The target was the major carboxysome shell protein CsoS1A.

Target sequence: MADVTGIALGMIETRGLVPAIEAADAMTKAAEVRLVGRQFVGGGYVTVLVRGETGAVNAAVRAGADACERVGDGLVAAHIIARVHSEVENILPKAPQA

Starting binder sequence: PLLSREEMVERGLRYFREEYGLSEEQARELRETLRALAPLVAEAQRRAGKPFSEEVIAQKFTVLAFRNGLRAMRNIFRNQ

The two are predicted to dock like this:
Amino acid sequence: MADVTGIALGMIETRGLVPAIEAADAMTKAAEVRLVGRQFVGGGYVTVLVRGETGAVNAAVRAGADACERVGDGLVAAHIIARVHSEVENILPKAPQA
Amino acid sequence: PLLSREEMVERGLRYFREEYGLSEEQARELRETLRALAPLVAEAQRRAGKPFSEEVIAQKFTVLAFRNGLRAMRNIFRNQ
Repeated sequence: MADVTGIALGMIETRGLVPAIEAADAMTKAAEVRLVGRQFVGGGYVTVLVRGETGAVNAAVRAGADACERVGDGLVAAHIIARVHSEVENILPKAPQA
Repeated sequence: PLLSREEMVERGLRYFREEYGLSEEQARELRETLRALAPLVAEAQRRAGKPFSEEVIAQKFTVLAFRNGLRAMRNIFRNQ
């Protein structure tokens, strides 16, 4: 079990739920990141959010993007914020507590 | 002093153009997206009681775009 902390944020938007599940699975297997959100954003698109240390999030997003891209051209977009500013934290899902 | 919605849009657009090397078409499309999100960022600025830095503005736009599924950001971030 990983008790992941860190200030980085990884985001992947997918075309459909199945690619999002694939991305989330790949992300958590590739690095020590915490899944903090998987939300439907309209039109069948899904956004997956992960938190962790910068290197872990970078590895996770790369693995997740690769994985979901192979599922029905499921990758729409991916991005990393290496150091989330405190004023941005309040518009993100709160981190799960251990 | 607090930034206007237009000032927020232009600062966010400047950040993204510098970071990603946008074409003019990408920049035009992105501006429209940022304008749609600007009311949310302006509300956050009003609640905070202070202007946000360019980096904070850009991070807020990015997060809001992903959480709202806005197409212009999709095109910019697909090829990272």

All structures and binding effects described here were predicted by a model, and none was measured in an experiment.

## Variant 1

Ala48Tyr/Gln59Tyr/Gln80Ile was made in the starting binder, the first reference. Gln59, in binder helix 3, had lain against target Ile81, His85 and Val88 and hydrogen-bonded to the backbone of Arg83 and His85. Binder Ala48 had only grazed target Glu87, and Gln80 target Ala78 and His79.

The variant scored far below the reference, and the model could not place it reliably. Tyrosine probably could not reproduce the backbone bonds of the Gln59 amide, although the other swaps may have contributed.

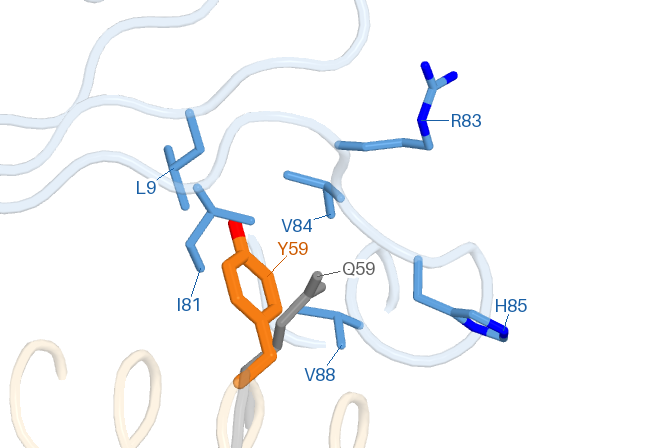
Gln59Tyr, overlaid on the reference pose, with the old side chain gray, the new one orange, and target residues including Ile81, Arg83 and His85 blue. Dashes in these pictures mark polar contacts in a single prediction; only those that persist from model to model count as bonds in the text.

## Variant 2

Val56Trp/Arg78Leu/Gln80Phe replaced a valine resting on target His85, the lightly engaged terminal glutamine, and a loop arginine. That arginine had formed a salt bridge with target Asp73 and a hydrogen bond to the Leu75 backbone, while lying near the like charge of target Arg15.

Predicted binding was weaker. No dependable binding mode emerged, so crowding by tryptophan and loss of the salt bridge were only possible explanations.

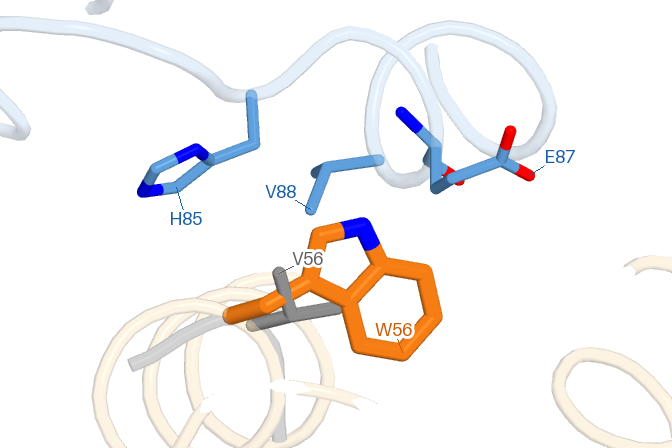
Val56Trp beside target His85, Glu87 and Val88.

## Variant 3

The swaps were Tyr20Arg/Val56Ile/Asn68Asp. Binder Tyr20 had leaned on and hydrogen-bonded to target His79, Val56 had met target His85, and Asn68 had brushed target Val41.

The variant scored about level with the reference and was not kept. Arg20 preserved the hydrogen bond, Ile56 additionally reached target Glu87, and Asp68 stayed peripheral. Losses elsewhere, including the bond from binder Arg67 to target Gln39, may have offset any gain.

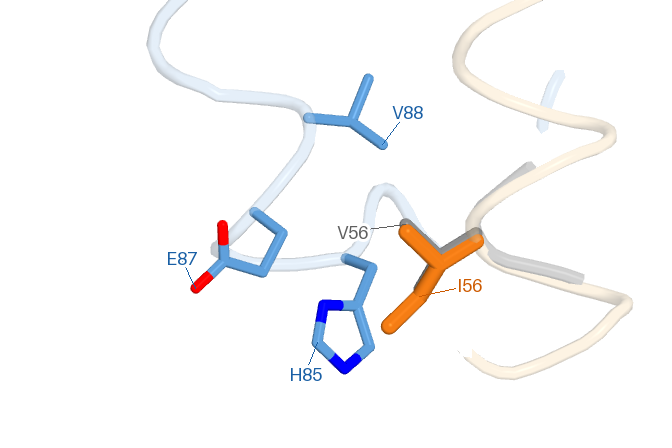
Val56Ile with target His85, Glu87 and Val88.

## Variant 4

Phe52Ile/Asn68Gln/Arg74Lys altered a loop phenylalanine lying against target Glu87, the asparagine near target Val41, and a helix 4 arginine that paired with target Glu13 and touched Tyr45 and Val76.

Predicted binding was essentially unchanged, and the reference stood. Ile52 and Gln68 made only glancing contacts, while Lys74 kept the salt bridge and met target Ala77. Either positive side chain therefore seemed acceptable opposite Glu13.

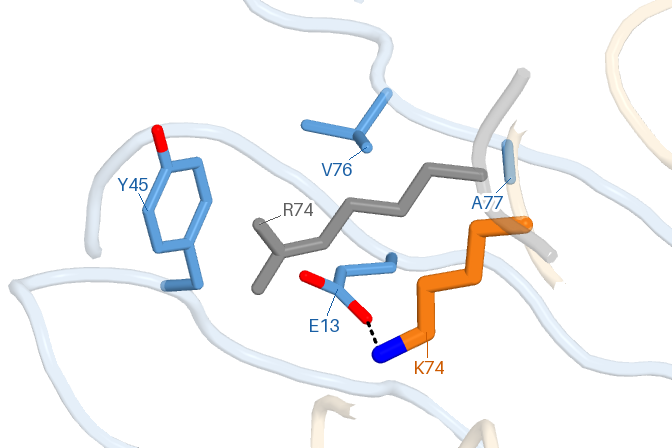
Arg74Lys among target Glu13, Tyr45, Val76 and Ala77.

## Variant 5

Lys60Ala/Arg67Leu removed two positive charges from helix 3. Lys60 had contacted target Glu87 and Ile91 and bonded to the Glu87 backbone. Arg67 had lain against target Gln39 and Pro93, with hydrogen bonds to Gln39 and the Ile91 backbone.

The modelled interface improved greatly, and this variant became the reference. Leu67 settled against target Leu49, while Ala60 only skimmed target Val88 and Ile91. Binder Ala44 gained contact with target Ile91 as binder Val63 lost it, and binder Gln59 reached target Val84. This largely nonpolar surface may have suited compact nonpolar residues better than charged ones, which are costly to take out of water. Neither swap was tested alone.

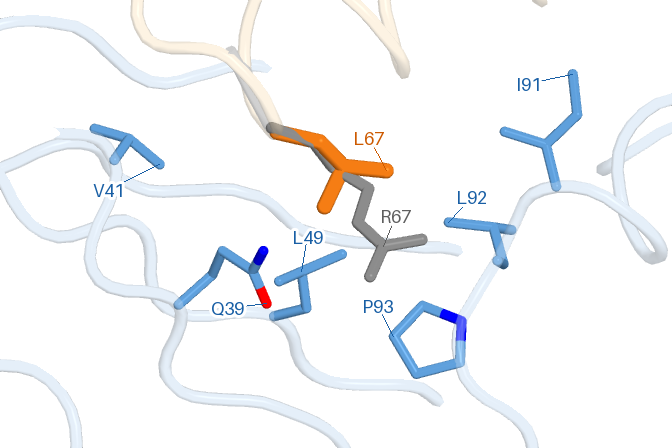
Arg67Leu near target Gln39, Leu49, Ile91 and Pro93.

## Variant 6

Gln59Lys/Phe77Thr exchanged the glutamine bonded to the backbone of target Arg83 and His85, along with a helix 4 phenylalanine resting on target His79.

By the model, this variant was much less likely to bind. Lys59 retained only target Ile81 and made neither backbone bond, and Thr77 merely grazed target Ala77. Binder Val63 picked up target Met11. Unlike an amide, lysine cannot both donate and accept hydrogen bonds, which probably mattered, as may the missing aromatic ring.

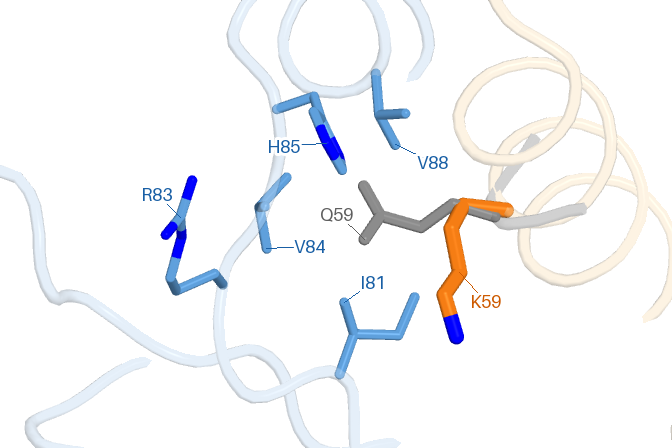
Gln59Lys facing target Ile81, Arg83, Val84, His85 and Val88.

## Variant 7

Phe52Ile/Ala60Lys/Arg78Gln restored the original lysine at position 60. In the reference, Phe52 had rested on target Glu87, Ala60 had skimmed target Val88 and Ile91, and Arg78 by now only brushed target Val76.

The calculation disfavored the variant. Lys60 hydrogen-bonded to target Asn90 and the Glu87 backbone and touched Ile91, whereas Ile52 and Gln78 made little contact. Since Phe52Ile had been tolerated in variant 4, the returning charge was a plausible cause, despite its added bonds.

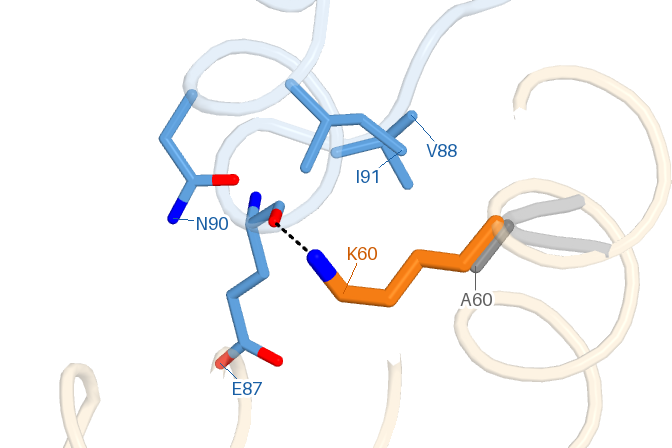
Ala60Lys with target Glu87, Val88, Asn90 and Ile91.

## Variant 8

Next came Phe52Lys/Phe66Thr/Leu67Ile. Phe66, in helix 3, had sat among target Met11, Glu13, Thr47, Ala77, Ala78 and His79, its backbone bonded to Thr47. Binder Phe52 and Leu67 had touched target Glu87 and Leu49, respectively.

Predicted binding was far weaker, and the binder's position became uncertain. Threonine was probably too small to fill the space left by the Phe66 ring, though this swap was not isolated.

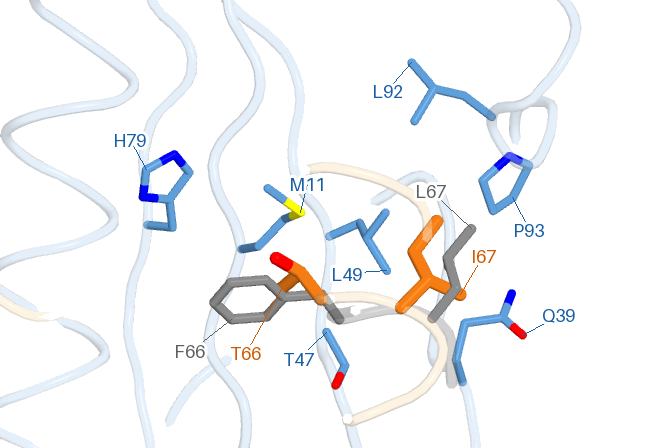
Phe66Thr and Leu67Ile near target Met11, Thr47, Leu49 and His79.

## Variant 9

In Phe52Tyr/Leu67Ile/Arg78Pro, the outgoing residues had contacted target Glu87, Leu49 and, faintly, Val76, in that order.

The variant scored below the reference. Tyr52 added a hydrogen bond to the target Glu87 backbone, but Ile67 only brushed target Leu49 and its neighbors, and Pro78 held no lasting contact. Isoleucine branches closer to the backbone than leucine and may have fitted less well; proline may also have strained the loop.

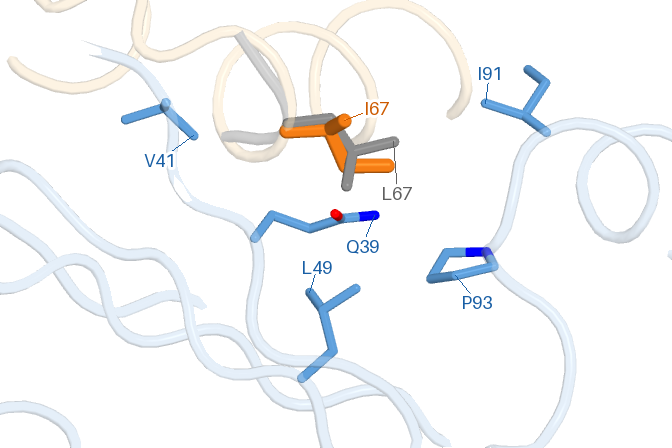
Leu67Ile among target Gln39, Val41, Leu49, Ile91 and Pro93.

## Variant 10

Gln59Phe/Val63Ile/Gln80Phe changed the backbone-bonding glutamine, a helix 3 valine lying against target Val88 and Leu92, and a terminal residue with no stable partner.

The modelled interface deteriorated sharply. Ile63 extended to target Leu9, Met11 and Ile81, and Phe80 found target Val61, Arg62, Ala78 and Ile80. Phe59 touched target Ile81 and His85 without hydrogen bonds. The extra packing apparently could not make up for the lost amide.

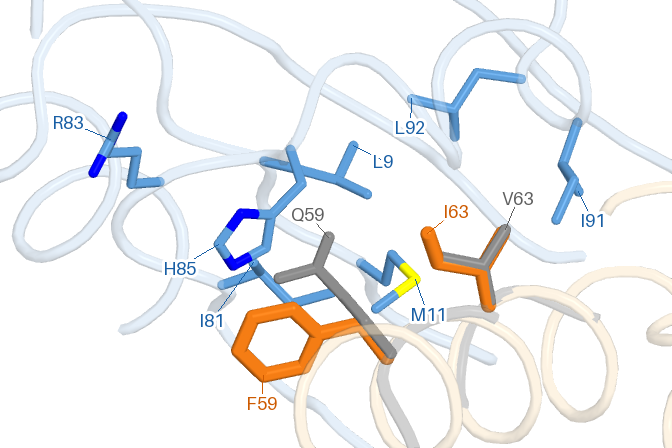
Val63Ile and Gln59Phe with target Leu9, Met11, Ile81, His85 and Leu92.

## Variant 11

Ala60Tyr/Gln80Val enlarged the alanine beside target Val88 and Ile91 and replaced the unengaged terminal glutamine.

The model judged the variant less likely to bind. Tyr60 covered target Glu87, Val88 and Ile91 and bonded to the Glu87 backbone, while Val80 stayed free. Binder Ala44, Val56 and Gln59 lost contacts, and Val63 and Arg78 gained others. The large ring may have shifted how helix 3 sat.

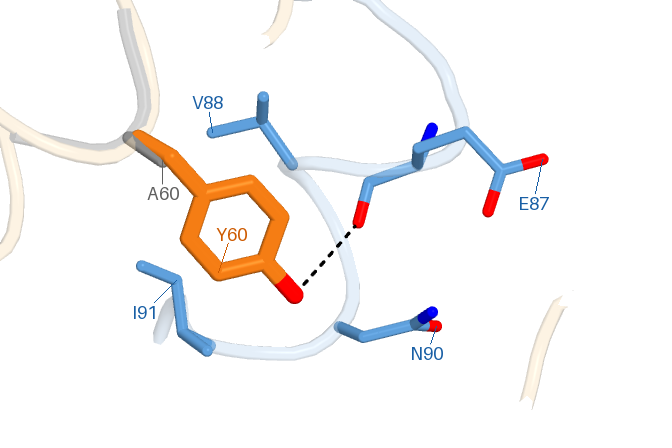
Ala60Tyr beside target Glu87, Val88, Asn90 and Ile91.

## Variant 12

Gln59Asn/Leu67Phe shortened the side chain bonded to target Arg83 and His85 and enlarged the one resting on target Leu49.

The pair was strongly disfavored by the calculation, which gave no trustworthy arrangement of the complex. Asparagine, one methylene shorter, may have failed to reach the target backbone, or phenylalanine may have been too bulky.

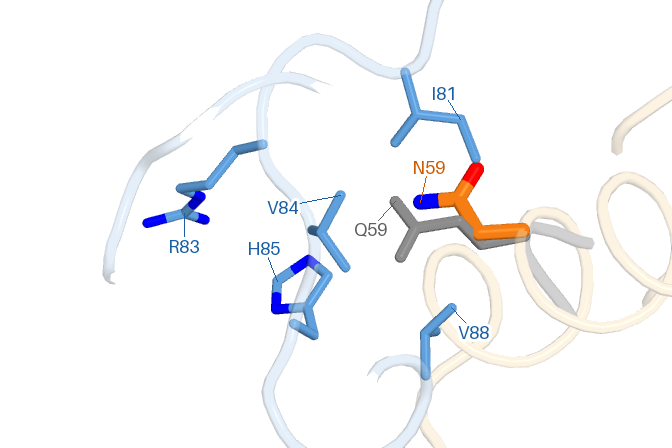
Gln59Asn near target Ile81, Arg83, Val84, His85 and Val88.

## Variant 13

Both swaps in Glu55Leu/Thr62Trp lay in helix 3. Glu55 had touched and hydrogen-bonded to target His85, and Thr62 had rested on target His79.

Predicted binding hardly moved, and the reference was retained. Leu55 kept the His85 contact without the bond, while Trp62 added a bond to His79. Binder Phe77 lost target His79 and binder Gln59 lost target Val84, so gains and losses perhaps cancelled.

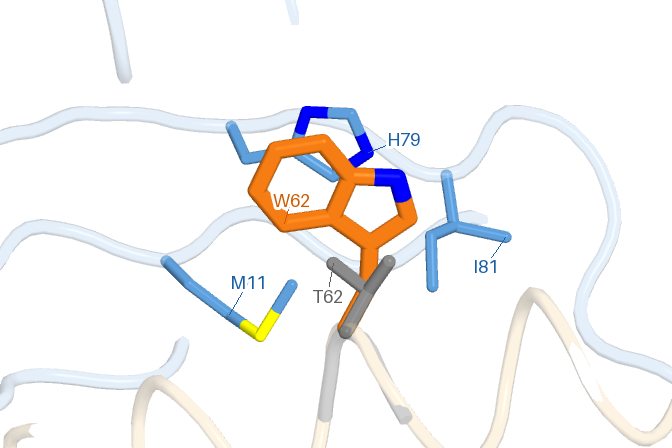
Thr62Trp with target Met11, His79 and Ile81.

## Variant 14

Ala60His/Asn68Lys/Arg78Lys altered three lightly engaged residues, the first near target Val88 and Ile91, the second near Val41 and the third near Val76.

The variant scored on a par with the reference and was not carried forward. His60 lay against target Glu87, Val88 and Ile91, and both lysines remained marginal. The same contacts were lost as in variant 11, so those losses alone could not explain that earlier decline.

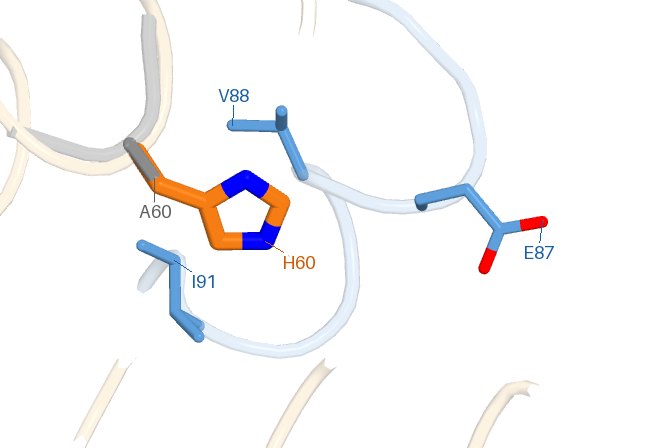
Ala60His beside target Glu87, Val88 and Ile91.

## Variant 15

Leu67His/Arg74Leu replaced the leucine on target Leu49 and the arginine that paired with target Glu13 and touched Tyr45 and Val76.

The modelled interface deteriorated. His67 met target Gln39 instead of Leu49, Leu74 touched only target Ala77, and binder Arg71 gained contact with target Tyr45. Loss of the nonpolar contact, the salt bridge or both was the likely cause.

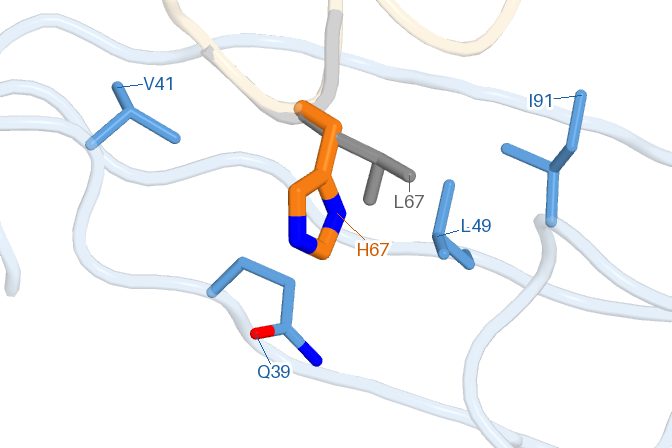
Leu67His among target Gln39, Val41, Leu49 and Ile91.

## Variant 16

Gln59Phe/Arg78Gln exchanged the glutamine lodged among target Ile81, Val84, His85 and Val88, and the arginine grazing target Val76.

The variant scored far below the reference and could not be positioned with confidence. Arg78Gln had accompanied a smaller decline in variant 7, which pointed to the loss of Gln59 as the main cause.

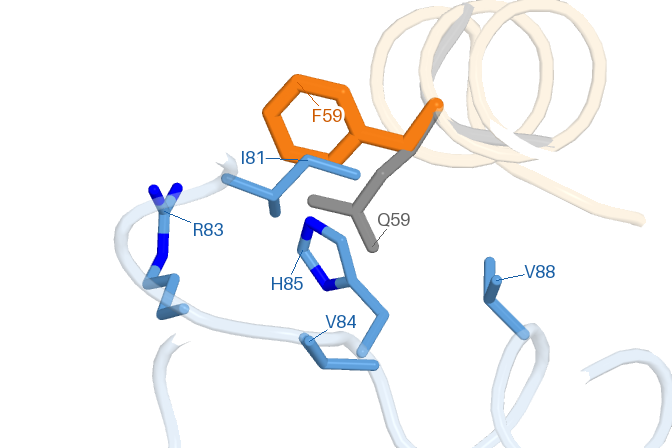
Gln59Phe facing target Ile81, Arg83, Val84, His85 and Val88.

## Variant 17

Asn68Arg/Arg71Gly/Arg78Lys involved the edge of the interface. Asn68 had brushed target Val41, Arg78 had brushed target Val76, and Arg71, in a binder loop, had lacked a steady partner.

Predicted binding was stronger, and the variant became the reference. Arg68 still only grazed Val41, Gly71 made no persistent contact, and Lys78 skimmed target Val76 and Ala77. These contacts did not explain the gain. Glycine may have eased the turn into helix 4, but it was not tested alone.

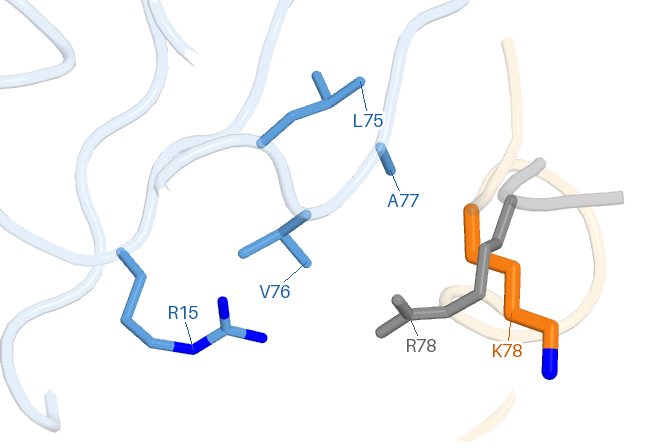
Arg78Lys near target Arg15, Leu75, Val76 and Ala77.

## Final design and preferences of the target

Variant 17 was the best design overall. It carried Lys60Ala/Arg67Leu/Asn68Arg/Arg71Gly/Arg78Lys, scored far above the starting binder and had a confidently predicted interface.

Final binder sequence: PLLSREEMVERGLRYFREEYGLSEEQARELRETLRALAPLVAEAQRRAGKPFSEEVIAQAFTVLAFLRGLGAMRNIFKNQ

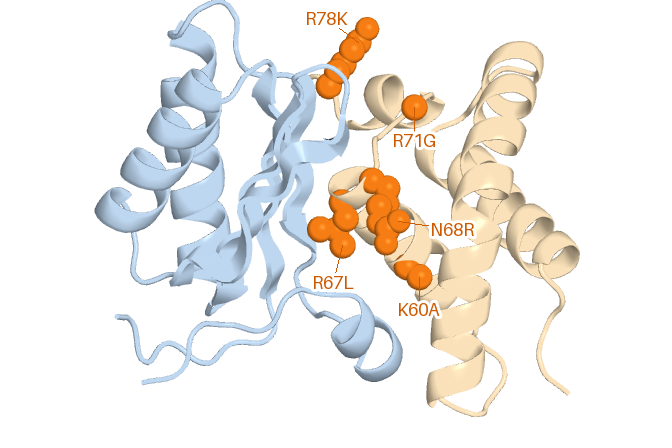
The final complex, with the target pale blue, the binder pale orange and side chains that differ from the start as orange spheres.

The predictions favored an interface carried by binder helix 3. Glutamine was preferred at position 59, where it bonded to the backbone of target Arg83 and His85. Every variant that replaced it scored far lower, although each carried other swaps too. The best design also placed nonpolar side chains along this helix: Val63 against target Val88 and Leu92, Phe66 among target Met11, Thr47 and His79, and Leu67 against target Gln39, Leu49 and Pro93. In helix 4, arginine or lysine at position 74 complemented target Glu13, while Phe77 rested on target His79 and made a backbone-to-backbone hydrogen bond with Ala78.

At binder position 60, the calculation favored designs with alanine and tolerated histidine, whereas those with lysine or tyrosine scored lower. Positions 55, 62 and 68 accepted quite different side chains. On the evidence of these combined swaps, the predictions argued against shrinking Phe66, replacing Leu67, removing the charge at position 74 and, most consistently, trading the hydrogen bonds of Gln59 for more packing.